# How a Nanobody Meets a Helical Target: Reading an Interface One Change at a Time

The target was a bacterial HEPN domain-containing protein; HEPN domains are compact bundles of helices. The binder was a nanobody, a single antibody domain that reaches its target mainly through three loops, CDR1, CDR2 and CDR3. Residues are numbered sequentially along each chain shown.

Target sequence: MGHHVFPQRPRRRHQNSVTSSEEAQALLAGAKKRLDYARSNHESEMYGPATSLAYYAVFYAAQAVIAHHRQSAKTHRGVQNLFWQLAVEGSDFPPETARIISTLETHRLKVDYTALIEVTKEDAAEAIHQAETFVKEVTAWFQRHRPT

Starting nanobody sequence: QVQLVESGGGSVQAGGSLRLSCAASGYTSSIKLMGWFRQAPGKEREGVAALGRGVDDTYYADSVKGRFTVSLDNAKNTVYLQMNSLKPEDTALYYCAAAKKYSLFWERPERYDYWGQGTQVTVSA

Backbone model:
Amino acid sequence: MGHHVFPQRPRRRHQNSVTSSEEAQALLAGAKKRLDYARSNHESEMYGPATSLAYYAVFYAAQAVIAHHRQSAKTHRGVQNLFWQLAVEGSDFPPETARIISTLETHRLKVDYTALIEVTKEDAAEAIHQAETFVKEVTAWFQRHRPT
Amino acid sequence: QVQLVESGGGSVQAGGSLRLSCAASGYTSSIKLMGWFRQAPGKEREGVAALGRGVDDTYYADSVKGRFTVSLDNAKNTVYLQMNSLKPEDTALYYCAAAKKYSLFWERPERYDYWGQGTQVTVSA
């Protein structure tokens, strides 16, 4: 059974960098929560749902970077494009790690759309590993780009 | 327990076409995924295209999308790779591979259980 957890934006304050920082931190915490859910689903042998949750962890983490730049995107493709522009082209986020977004979105779509695909334990574990790598790099990226 | 034999490699000028074939024999009913890989001199083996049996799903590397087509003839247990609009950078030793398990990570060689010997494709400028 597929399990979809859509990201939700935190409540916004009208202005200032504190509001942007608070939104980014909430989104990153949401990403880490999705990793916990993905690992729990994997332990329960729910490999399809675990794979989808791994994607949403990445989606939330990508949105944290976008929110840090005081921007937003309304679609999954919009998040991918804007993250690439801001984090890869405009900063020092590794391109190969950024490609995890599109990889896991493709996998989530196949899991959710194609009933005949049976997700293996190994593939779900790899999706989680990729999501952990992405979230770790986003966390490191914030440490490099925090106000002191 | 599954044997894979590739054919159809050769030399062609840029812009040309080739069709590779991979005939599978043995316990072929166990195969869930069939793929094409390539390895150019000095490079790592990379996934080119793959097909999931029974799920009508095909996969392509970005570098070959729109130019290459993977297909399966179940009656002959043969997978094909139609390669159009060939470029010099497509020059490589091409391998057929098969797996007993379907995988979302179709491009990873370690997901595959059986391998052919390879067939050379050379594309001249």

The structures and outcomes described here were all computed by a structure prediction model, and no experiment has confirmed them.

In the starting model, CDR2 and CDR3 made the steady contacts. From CDR2, Val55 lay against the target's Leu116, Asp57 formed a salt bridge with the target's Lys110, and Tyr59 rested on that same lysine. CDR3 covered more ground. Its Tyr102 sat on the target's Ile117, Ser103 hydrogen-bonded to Asp123, and Leu104 and Phe105 lay along the helices around His107 and Asp123. Farther along the loop, Arg108 and Arg111 formed salt bridges with the target's Glu126 and Asp123. The site was therefore mixed, with greasy patches, one prominent lysine and a cluster of acids.

## Behind the contact loops

The first variant was Leu33→Ala + Ala99→Ser + Lys100→Arg + Glu110→Ser, one change in CDR1 and three in CDR3. None of the four original residues had a steady contact with the target. The variant came out far behind in the prediction, and the starting design remained the current lead. The model gave no reliable placement for the changed binder, so the contacts cannot explain the drop or say which change mattered.

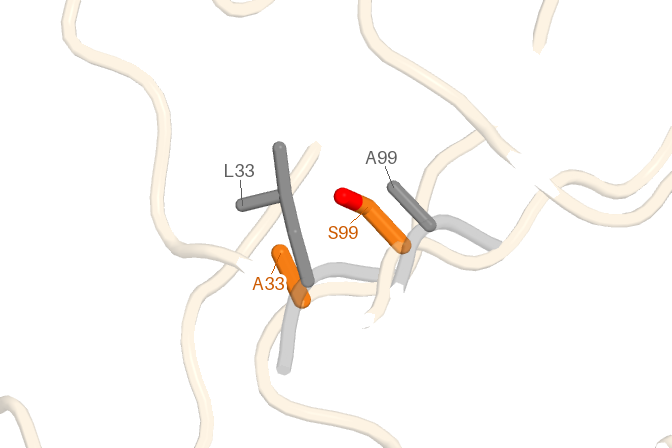
Close-up of Leu33→Ala and Ala99→Ser, with old side chains in gray and new ones in orange; no target residue, which would be blue, is close enough to be drawn. Here and below, any dashes link polar atoms that lie close in one sampled model; some don't hold up in repeat predictions, and the text doesn't count them.

## CDR2 and the target's Lys110

The next variant was Asp57→Phe. In the lead, Asp57 paired its negative charge with the positive charge of the target's Lys110. The change was predicted to be very harmful, and the lead was kept. No trustworthy new contacts could be read from the model, but phenylalanine has no charge to offer a lysine, and losing that pairing is a likely reason.

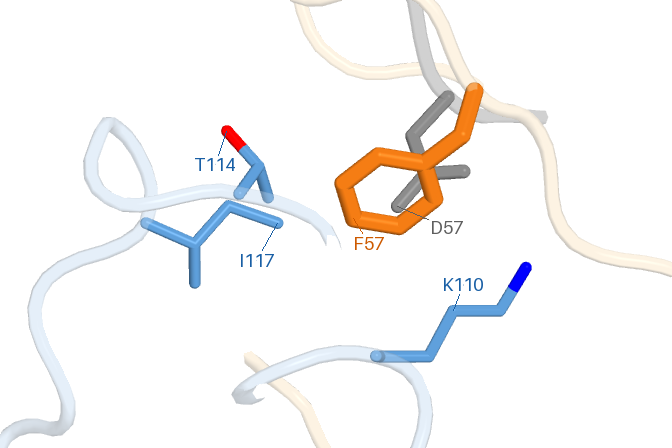
Close-up of Asp57→Phe, with the target's Lys110, Thr114 and Ile117.

## The tip of CDR3

Leu104→Ile was tried next. The backbone of Leu104 hydrogen-bonded to the target's His107 and Asp123, while its side chain lay against His107, Lys110 and Val119. Predicted affinity fell sharply, so the lead was unchanged. The pose was too uncertain to show what the isoleucine touched. The two residues are equally greasy and equal in size, which suggests that the shape of the side chain mattered here.

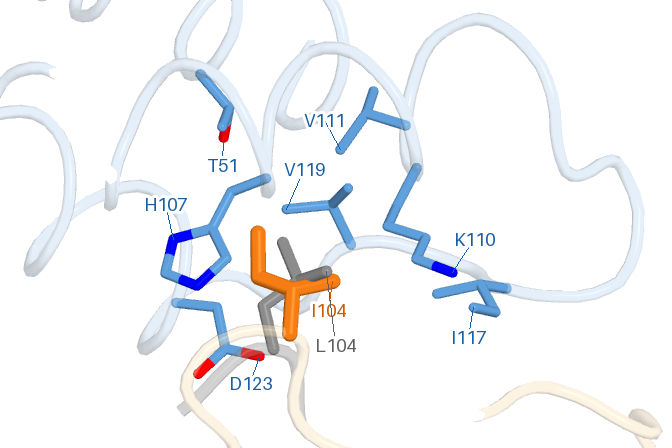
Close-up of Leu104→Ile, with target residues including His107, Lys110, Val119 and Asp123.

Arg108→Asn came next, farther along CDR3. Arg108 had lain against the target's Glu126 and formed a salt bridge with it. The change was predicted to be harmless, with no clear gain or loss, and the lead stayed in place. Asn108 made no steady contact, but the binder's Arg111 now packed against the target's Glu122 and hydrogen-bonded to its backbone. Those new contacts may have made up for the lost salt bridge.

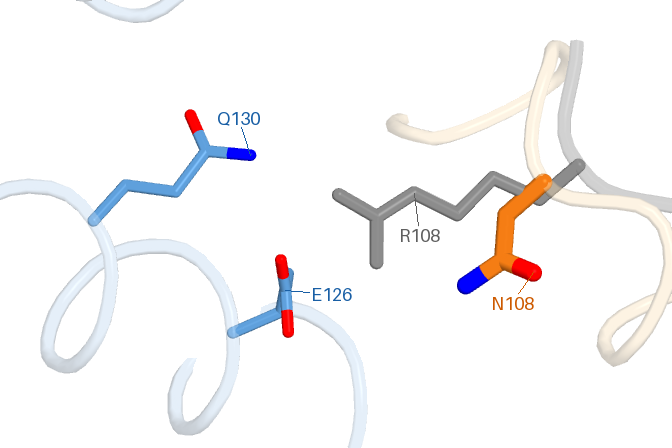
Close-up of Arg108→Asn, with the target's Glu126 and Gln130.

A broader CDR3 variant combined Tyr102→Leu + Phe105→Tyr + Arg108→Lys + Arg111→His. The original residues had touched, in turn, Ile117; the stretch of His107, Asp123, Glu126, Ala127 and Gln130; Glu126; and Asp123, all on the target. Predicted binding was much weaker, and the lead was retained. Without a dependable pose, the loss could not be assigned to any one of the four.

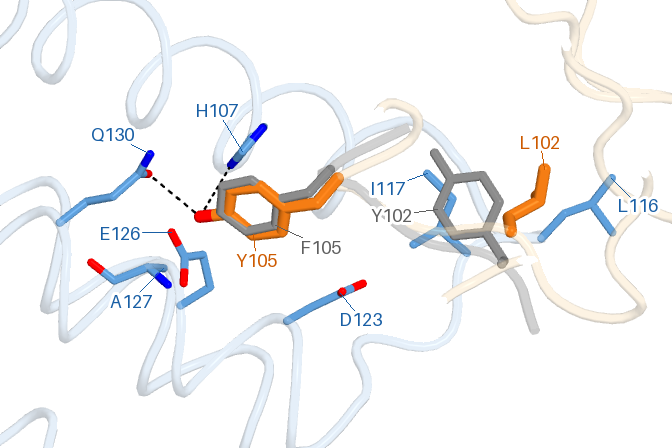
Close-up of Phe105→Tyr and Tyr102→Leu, with target residues including His107, Ile117, Asp123, Glu126 and Gln130.

Another combination spanned both loops: Val55→Met + Tyr59→Phe + Ser103→Gly + Phe105→Val. In the lead, Val55 touched the target's Leu116, Tyr59 lay on Lys110, Ser103 hydrogen-bonded to Asp123, and Phe105 covered the helix surface from His107 to Gln130. This variant too was predicted to weaken binding greatly, and it was not carried forward. Its placement was unclear. The smaller valine and the glycine, which has no side chain, would both be expected to offer the target less, but the shares of the four changes remain unknown.

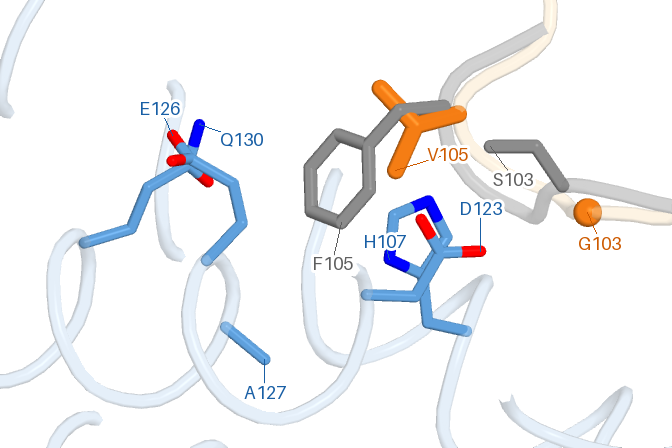
Close-up of Phe105→Val and Ser103→Gly, laid onto the earlier design's pose, with the target's His107, Asp123, Glu126, Ala127 and Gln130.

Tyr102→Lys tested a single position. Tyr102 had rested its ring on the target's Ile117. The change came out far behind in the prediction, leaving the lead as it was. The model did not settle on a pose, but a charged lysine is a plausible mismatch for a greasy isoleucine.

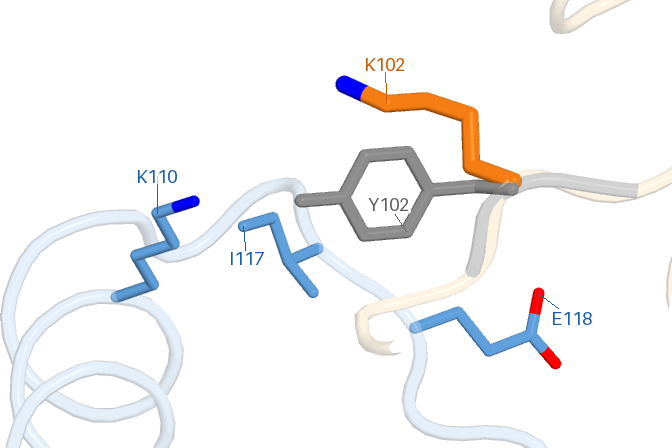
Close-up of Tyr102→Lys, with the target's Lys110, Ile117 and Glu118.

In Phe105→Trp, one aromatic residue replaced another. Phe105 had packed against the target's His107, Asp123, Glu126, Ala127 and Gln130. Predicted affinity neither rose nor fell clearly, and the lead was kept. Trp105 held all those contacts and added the target's Leu104, while the binder's own Leu104 lost its contact with the target's Val119. The larger ring's gain may have been offset by that loss.

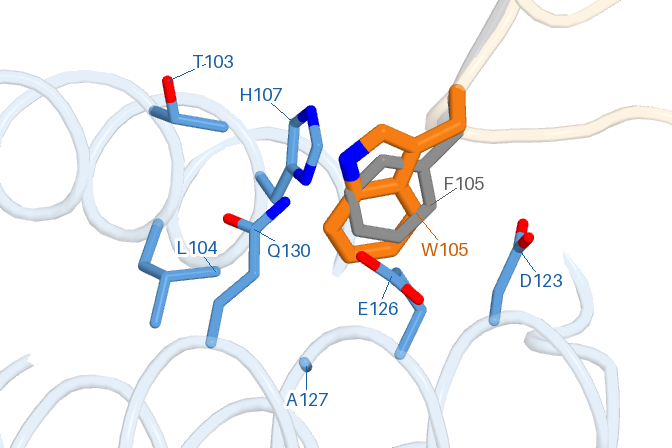
Close-up of Phe105→Trp, with target residues including Leu104, His107, Glu126, Ala127 and Gln130.

## The edge beside the target's Glu126

Arg108→Tyr returned to the residue that formed a salt bridge with the target's Glu126. This change was predicted to be helpful, and the variant became the current lead. Tyr108 still packed against Glu126, and it hydrogen-bonded to both Glu126 and Gln130. A likely reason is that tyrosine offers an aromatic surface and a polar group together, which suits this polar edge.

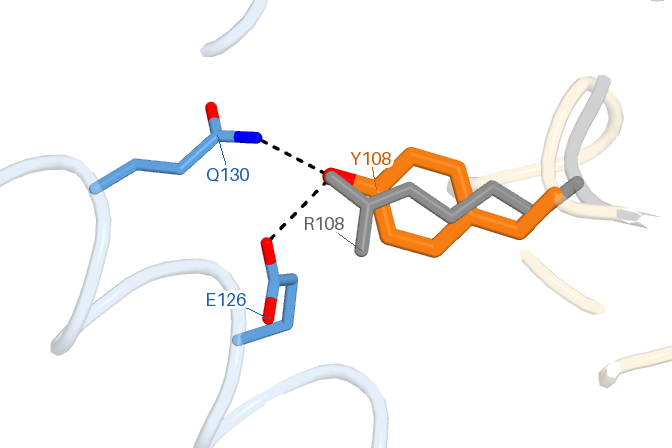
Close-up of Arg108→Tyr, with the target's Glu126 and Gln130.

The following variant was Tyr102→Pro + Ser103→Lys + Tyr108→Arg + Arg111→Gly. It altered the contact with the target's Ile117, the hydrogen bond to Asp123, the new tyrosine's contacts with Glu126 and Gln130, and the salt bridge with Asp123. Predicted binding was far weaker, and the lead with Tyr108 stood. The pose was again unreliable. Glycine cannot supply the charge of Arg111, but nothing here separates that loss from the other three.

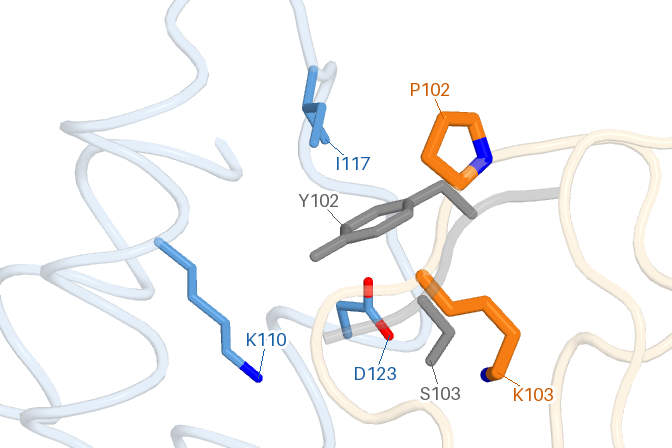
Close-up of Tyr102→Pro and Ser103→Lys, with the target's Lys110, Ile117 and Asp123.

## The tip of CDR3 in the new lead

Leu104→Ile was repeated now that Tyr108 was in place. Leu104 still had its backbone hydrogen bonds to the target's His107 and Asp123, and its side chain still packed on His107, Lys110 and Val119. The change was again predicted to be very harmful, and the lead did not move. This time the pose was readable. The backbone bonds survived and Ile104 touched His107 and Asp123, but the contacts with Lys110 and Val119 were gone. Isoleucine branches closer to the backbone, and that shape probably filled this spot less well.

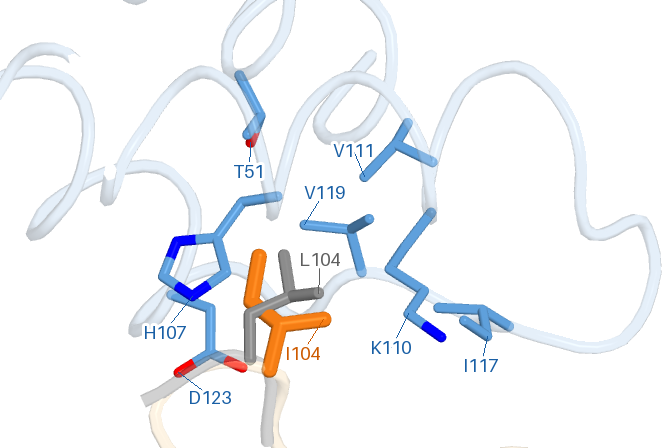
Close-up of Leu104→Ile in the design carrying Tyr108, with target residues including His107, Lys110, Val119 and Asp123.

Tyr102→Met swapped the ring on the target's Ile117 for a flexible, greasy chain. It came out behind in the prediction, by a plain margin, and was set aside. Met102 lost the steady contact with Ile117 and only grazed Thr120 and Asp123. The flat ring of an aromatic residue may simply cover this isoleucine better.

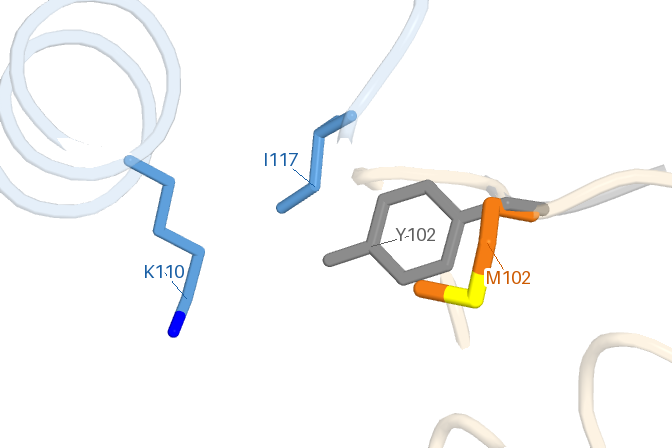
Close-up of Tyr102→Met, with the target's Lys110 and Ile117.

Phe105→Tyr, seen earlier only within a group, was now tried alone. Phe105 was packing on the target's His107, Asp123, Glu126 and Ala127. Predicted affinity rose, and this variant became the current lead. Tyr105 kept most of that packing, touched Gln130, and hydrogen-bonded to His107, to Gln130 and to the backbone of Ala127. The binder's Val55 lost its contact with Leu116, a cost apparently outweighed by the hydrogen bonds that the added hydroxyl made possible.

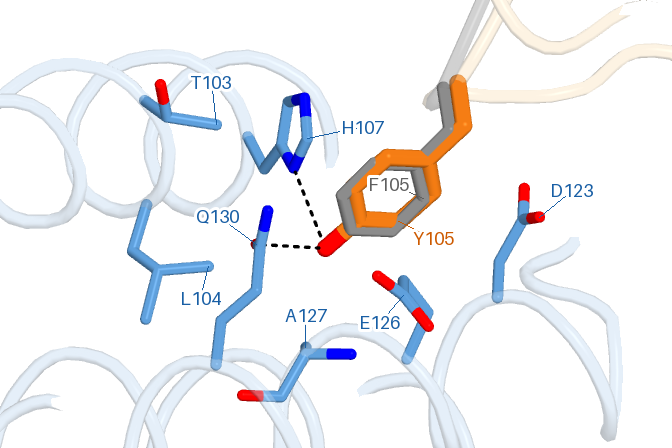
Close-up of Phe105→Tyr, with target residues including His107, Asp123, Glu126, Ala127 and Gln130.

## CDR2 and CDR3 together

Gly54→Arg placed a long, charged side chain in CDR2, where Gly54 had only brushed the target's Leu116. The change was predicted to be harmless, making no clear difference, and the lead was kept. Arg54 also did no more than brush Leu116, so its charge seems to have found no partner.

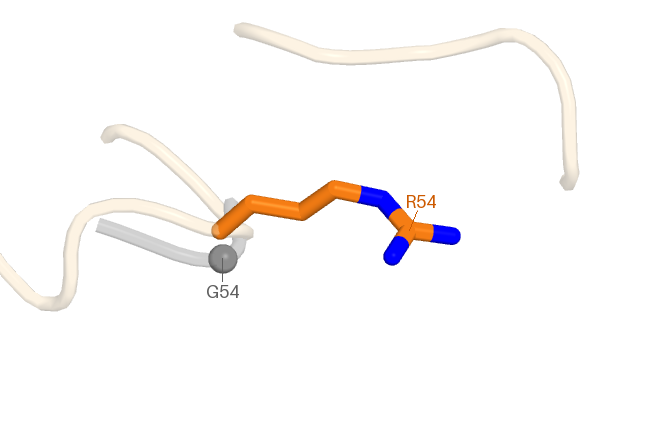
Close-up of Gly54→Arg; no target residue is close enough to be drawn.

The next variant joined Asp57→Phe + Tyr102→Phe + Tyr105→Phe + Tyr108→Arg. It altered the salt bridge with the target's Lys110, the ring on Ile117, the hydrogen bonds of Tyr105, and the contacts of Tyr108 with Glu126. Predicted binding was much weaker, and the lead held. Phe57 made only slight contact with Lys110 and Ile117, Phe102 stayed on Ile117, Phe105 kept its packing without the hydrogen bonds, and Arg108 regained a salt bridge with Glu126. Elsewhere, Tyr59 reached the target's Thr106 and the binder's Leu104 lost Lys110. The lost polar contacts probably contributed, in shares that cannot be told apart.

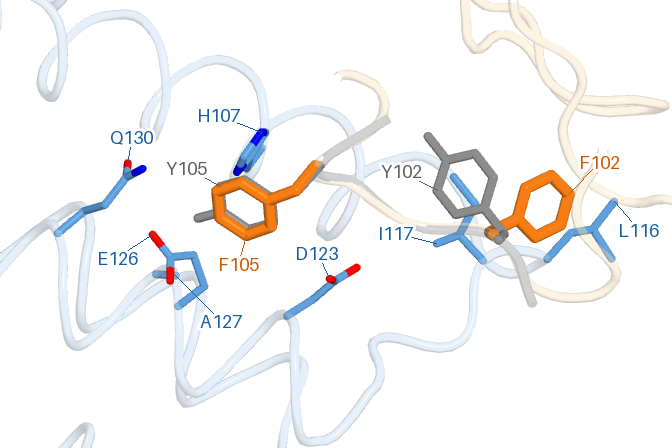
Close-up of Tyr105→Phe and Tyr102→Phe, with target residues including His107, Ile117, Glu126, Ala127 and Gln130.

Tyr108→Ala removed most of a side chain that hydrogen-bonded to the target's Glu126 and packed against it. The change was predicted to weaken binding plainly, and the lead stayed. Ala108 had no steady contact, as expected of a side chain too small and nonpolar to replace what tyrosine did.

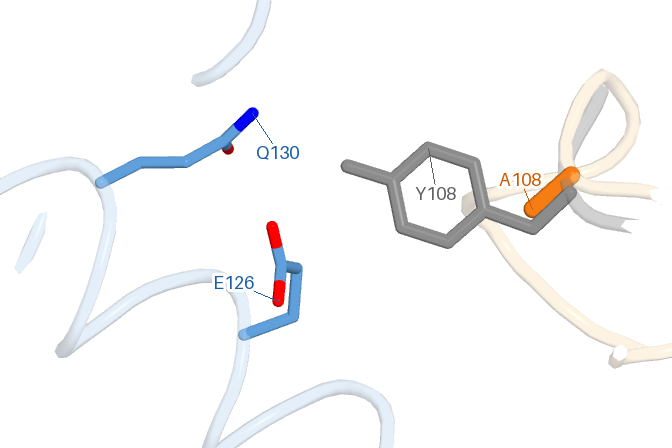
Close-up of Tyr108→Ala, with the target's Glu126 and Gln130.

Leu33→Met + Gly54→Arg + Asp56→Ser + Tyr59→Phe followed, mostly in CDR2. Of the original residues, only Tyr59 had a steady contact, lying on the target's Lys110, while Gly54 brushed Leu116. The combination was predicted to strengthen binding, and it became the current lead. Phe59 still packed on Lys110, and the other three new residues gained no steady contact. Nearby, Val55 now touched the target's Ile117 and Lys101 touched Thr120. Gly54→Arg had made no clear difference alone, but the contacts do not show which change, or which pairing, brought the gain.

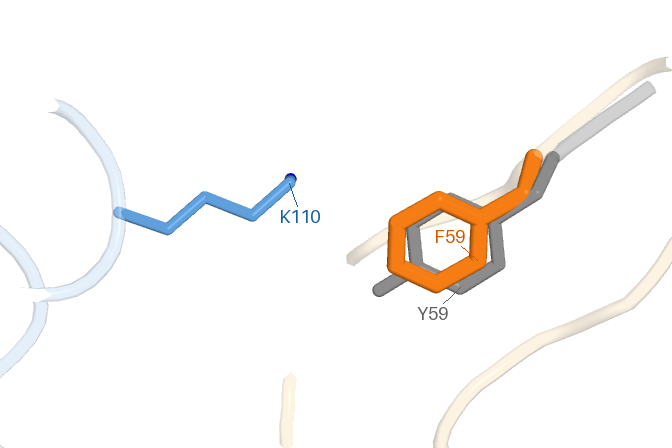
Close-up of Tyr59→Phe, with the target's Lys110.

Another variant carried Phe59→Tyr + Tyr105→Phe + Tyr108→Arg + Glu110→Ser. It affected the ring on the target's Lys110, the hydrogen bonds to Gln130 and the backbone of Ala127, the contacts with Glu126, and a glutamate without steady contact. It came out far behind in the prediction, and the lead was retained. Tyr59 still lay on Lys110, Phe105 kept its packing but no hydrogen bond, Arg108 formed a salt bridge with Glu126, and Val55 gained Thr114. Ser110 touched nothing steadily. Losing the hydrogen bonds of Tyr105 is a reasonable partial explanation, though the four changes were not separated.

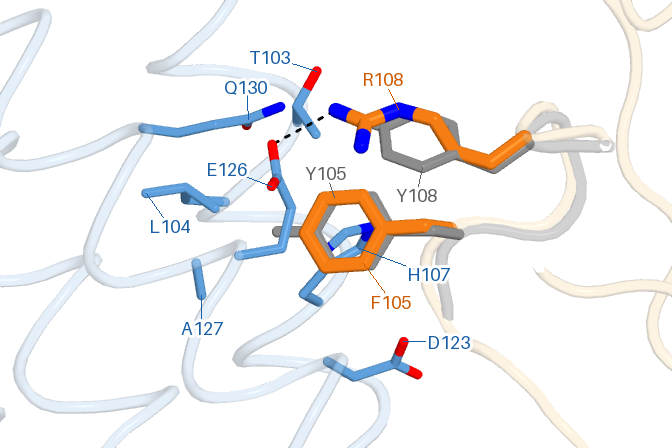
Close-up of Tyr105→Phe and Tyr108→Arg, with target residues including His107, Glu126, Ala127 and Gln130.

The best design overall was therefore the one carrying Leu33→Met, Gly54→Arg, Asp56→Ser, Tyr59→Phe, Phe105→Tyr and Arg108→Tyr. Its predicted binding was far stronger than that of the starting nanobody, and its modelled interface was confident.

Final nanobody sequence: QVQLVESGGGSVQAGGSLRLSCAASGYTSSIKMMGWFRQAPGKEREGVAALGRRVSDTFYADSVKGRFTVSLDNAKNTVYLQMNSLKPEDTALYYCAAAKKYSLYWEYPERYDYWGQGTQVTVSA

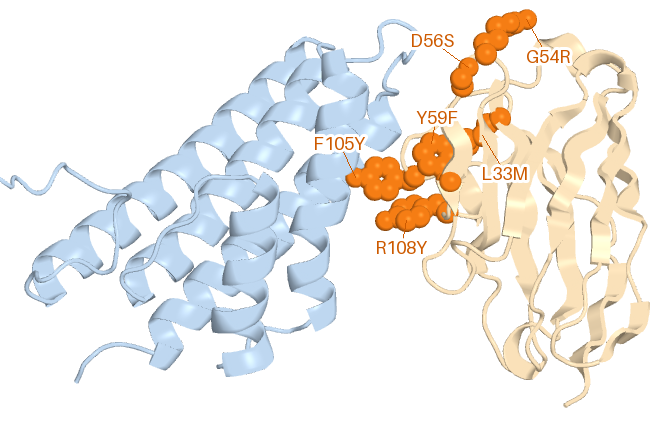
The whole final complex, with the target in pale blue, the binder in pale orange, and the side chains that differ from the start as orange spheres.

## What this target wants from a binder

The predictions favor a CDR3 that lays greasy and aromatic side chains along the helices while answering the polar groups around them. Position 104 wants leucine: isoleucine was strongly disfavored twice, even when the backbone hydrogen bonds remained. Position 105 wants a broad aromatic residue, and tyrosine was favored over phenylalanine, probably because it can also hydrogen-bond. Tryptophan, tested against phenylalanine, brought no clear change.

Position 102 favors tyrosine over the target's Ile117. Lysine and methionine were both worse alone; leucine, proline and phenylalanine appeared only in groups that fared badly, so their own effects are open. At position 108, beside Glu126, tyrosine was favored over arginine and alanine. A salt bridge with this acid was evidently no guarantee of a better prediction, since asparagine did about as well as arginine.

On the CDR2 side, the target's Lys110 favors an acid at position 57, and replacing it with phenylalanine was costly alone. An aromatic residue at position 59 also suits this lysine, but the choice between phenylalanine and tyrosine was never isolated. Arginine at position 54 is tolerated. Ser103 and Arg111 both engage Asp123 and seem worth keeping, though they were changed only alongside other residues.

The predictions caution against giving up the negative charge facing Lys110, reshaping the leucine at position 104, or putting a charge over Ile117. They also advise care with residues that touch nothing: the group of changes behind the loops was strongly disfavored, for reasons the contacts do not reveal.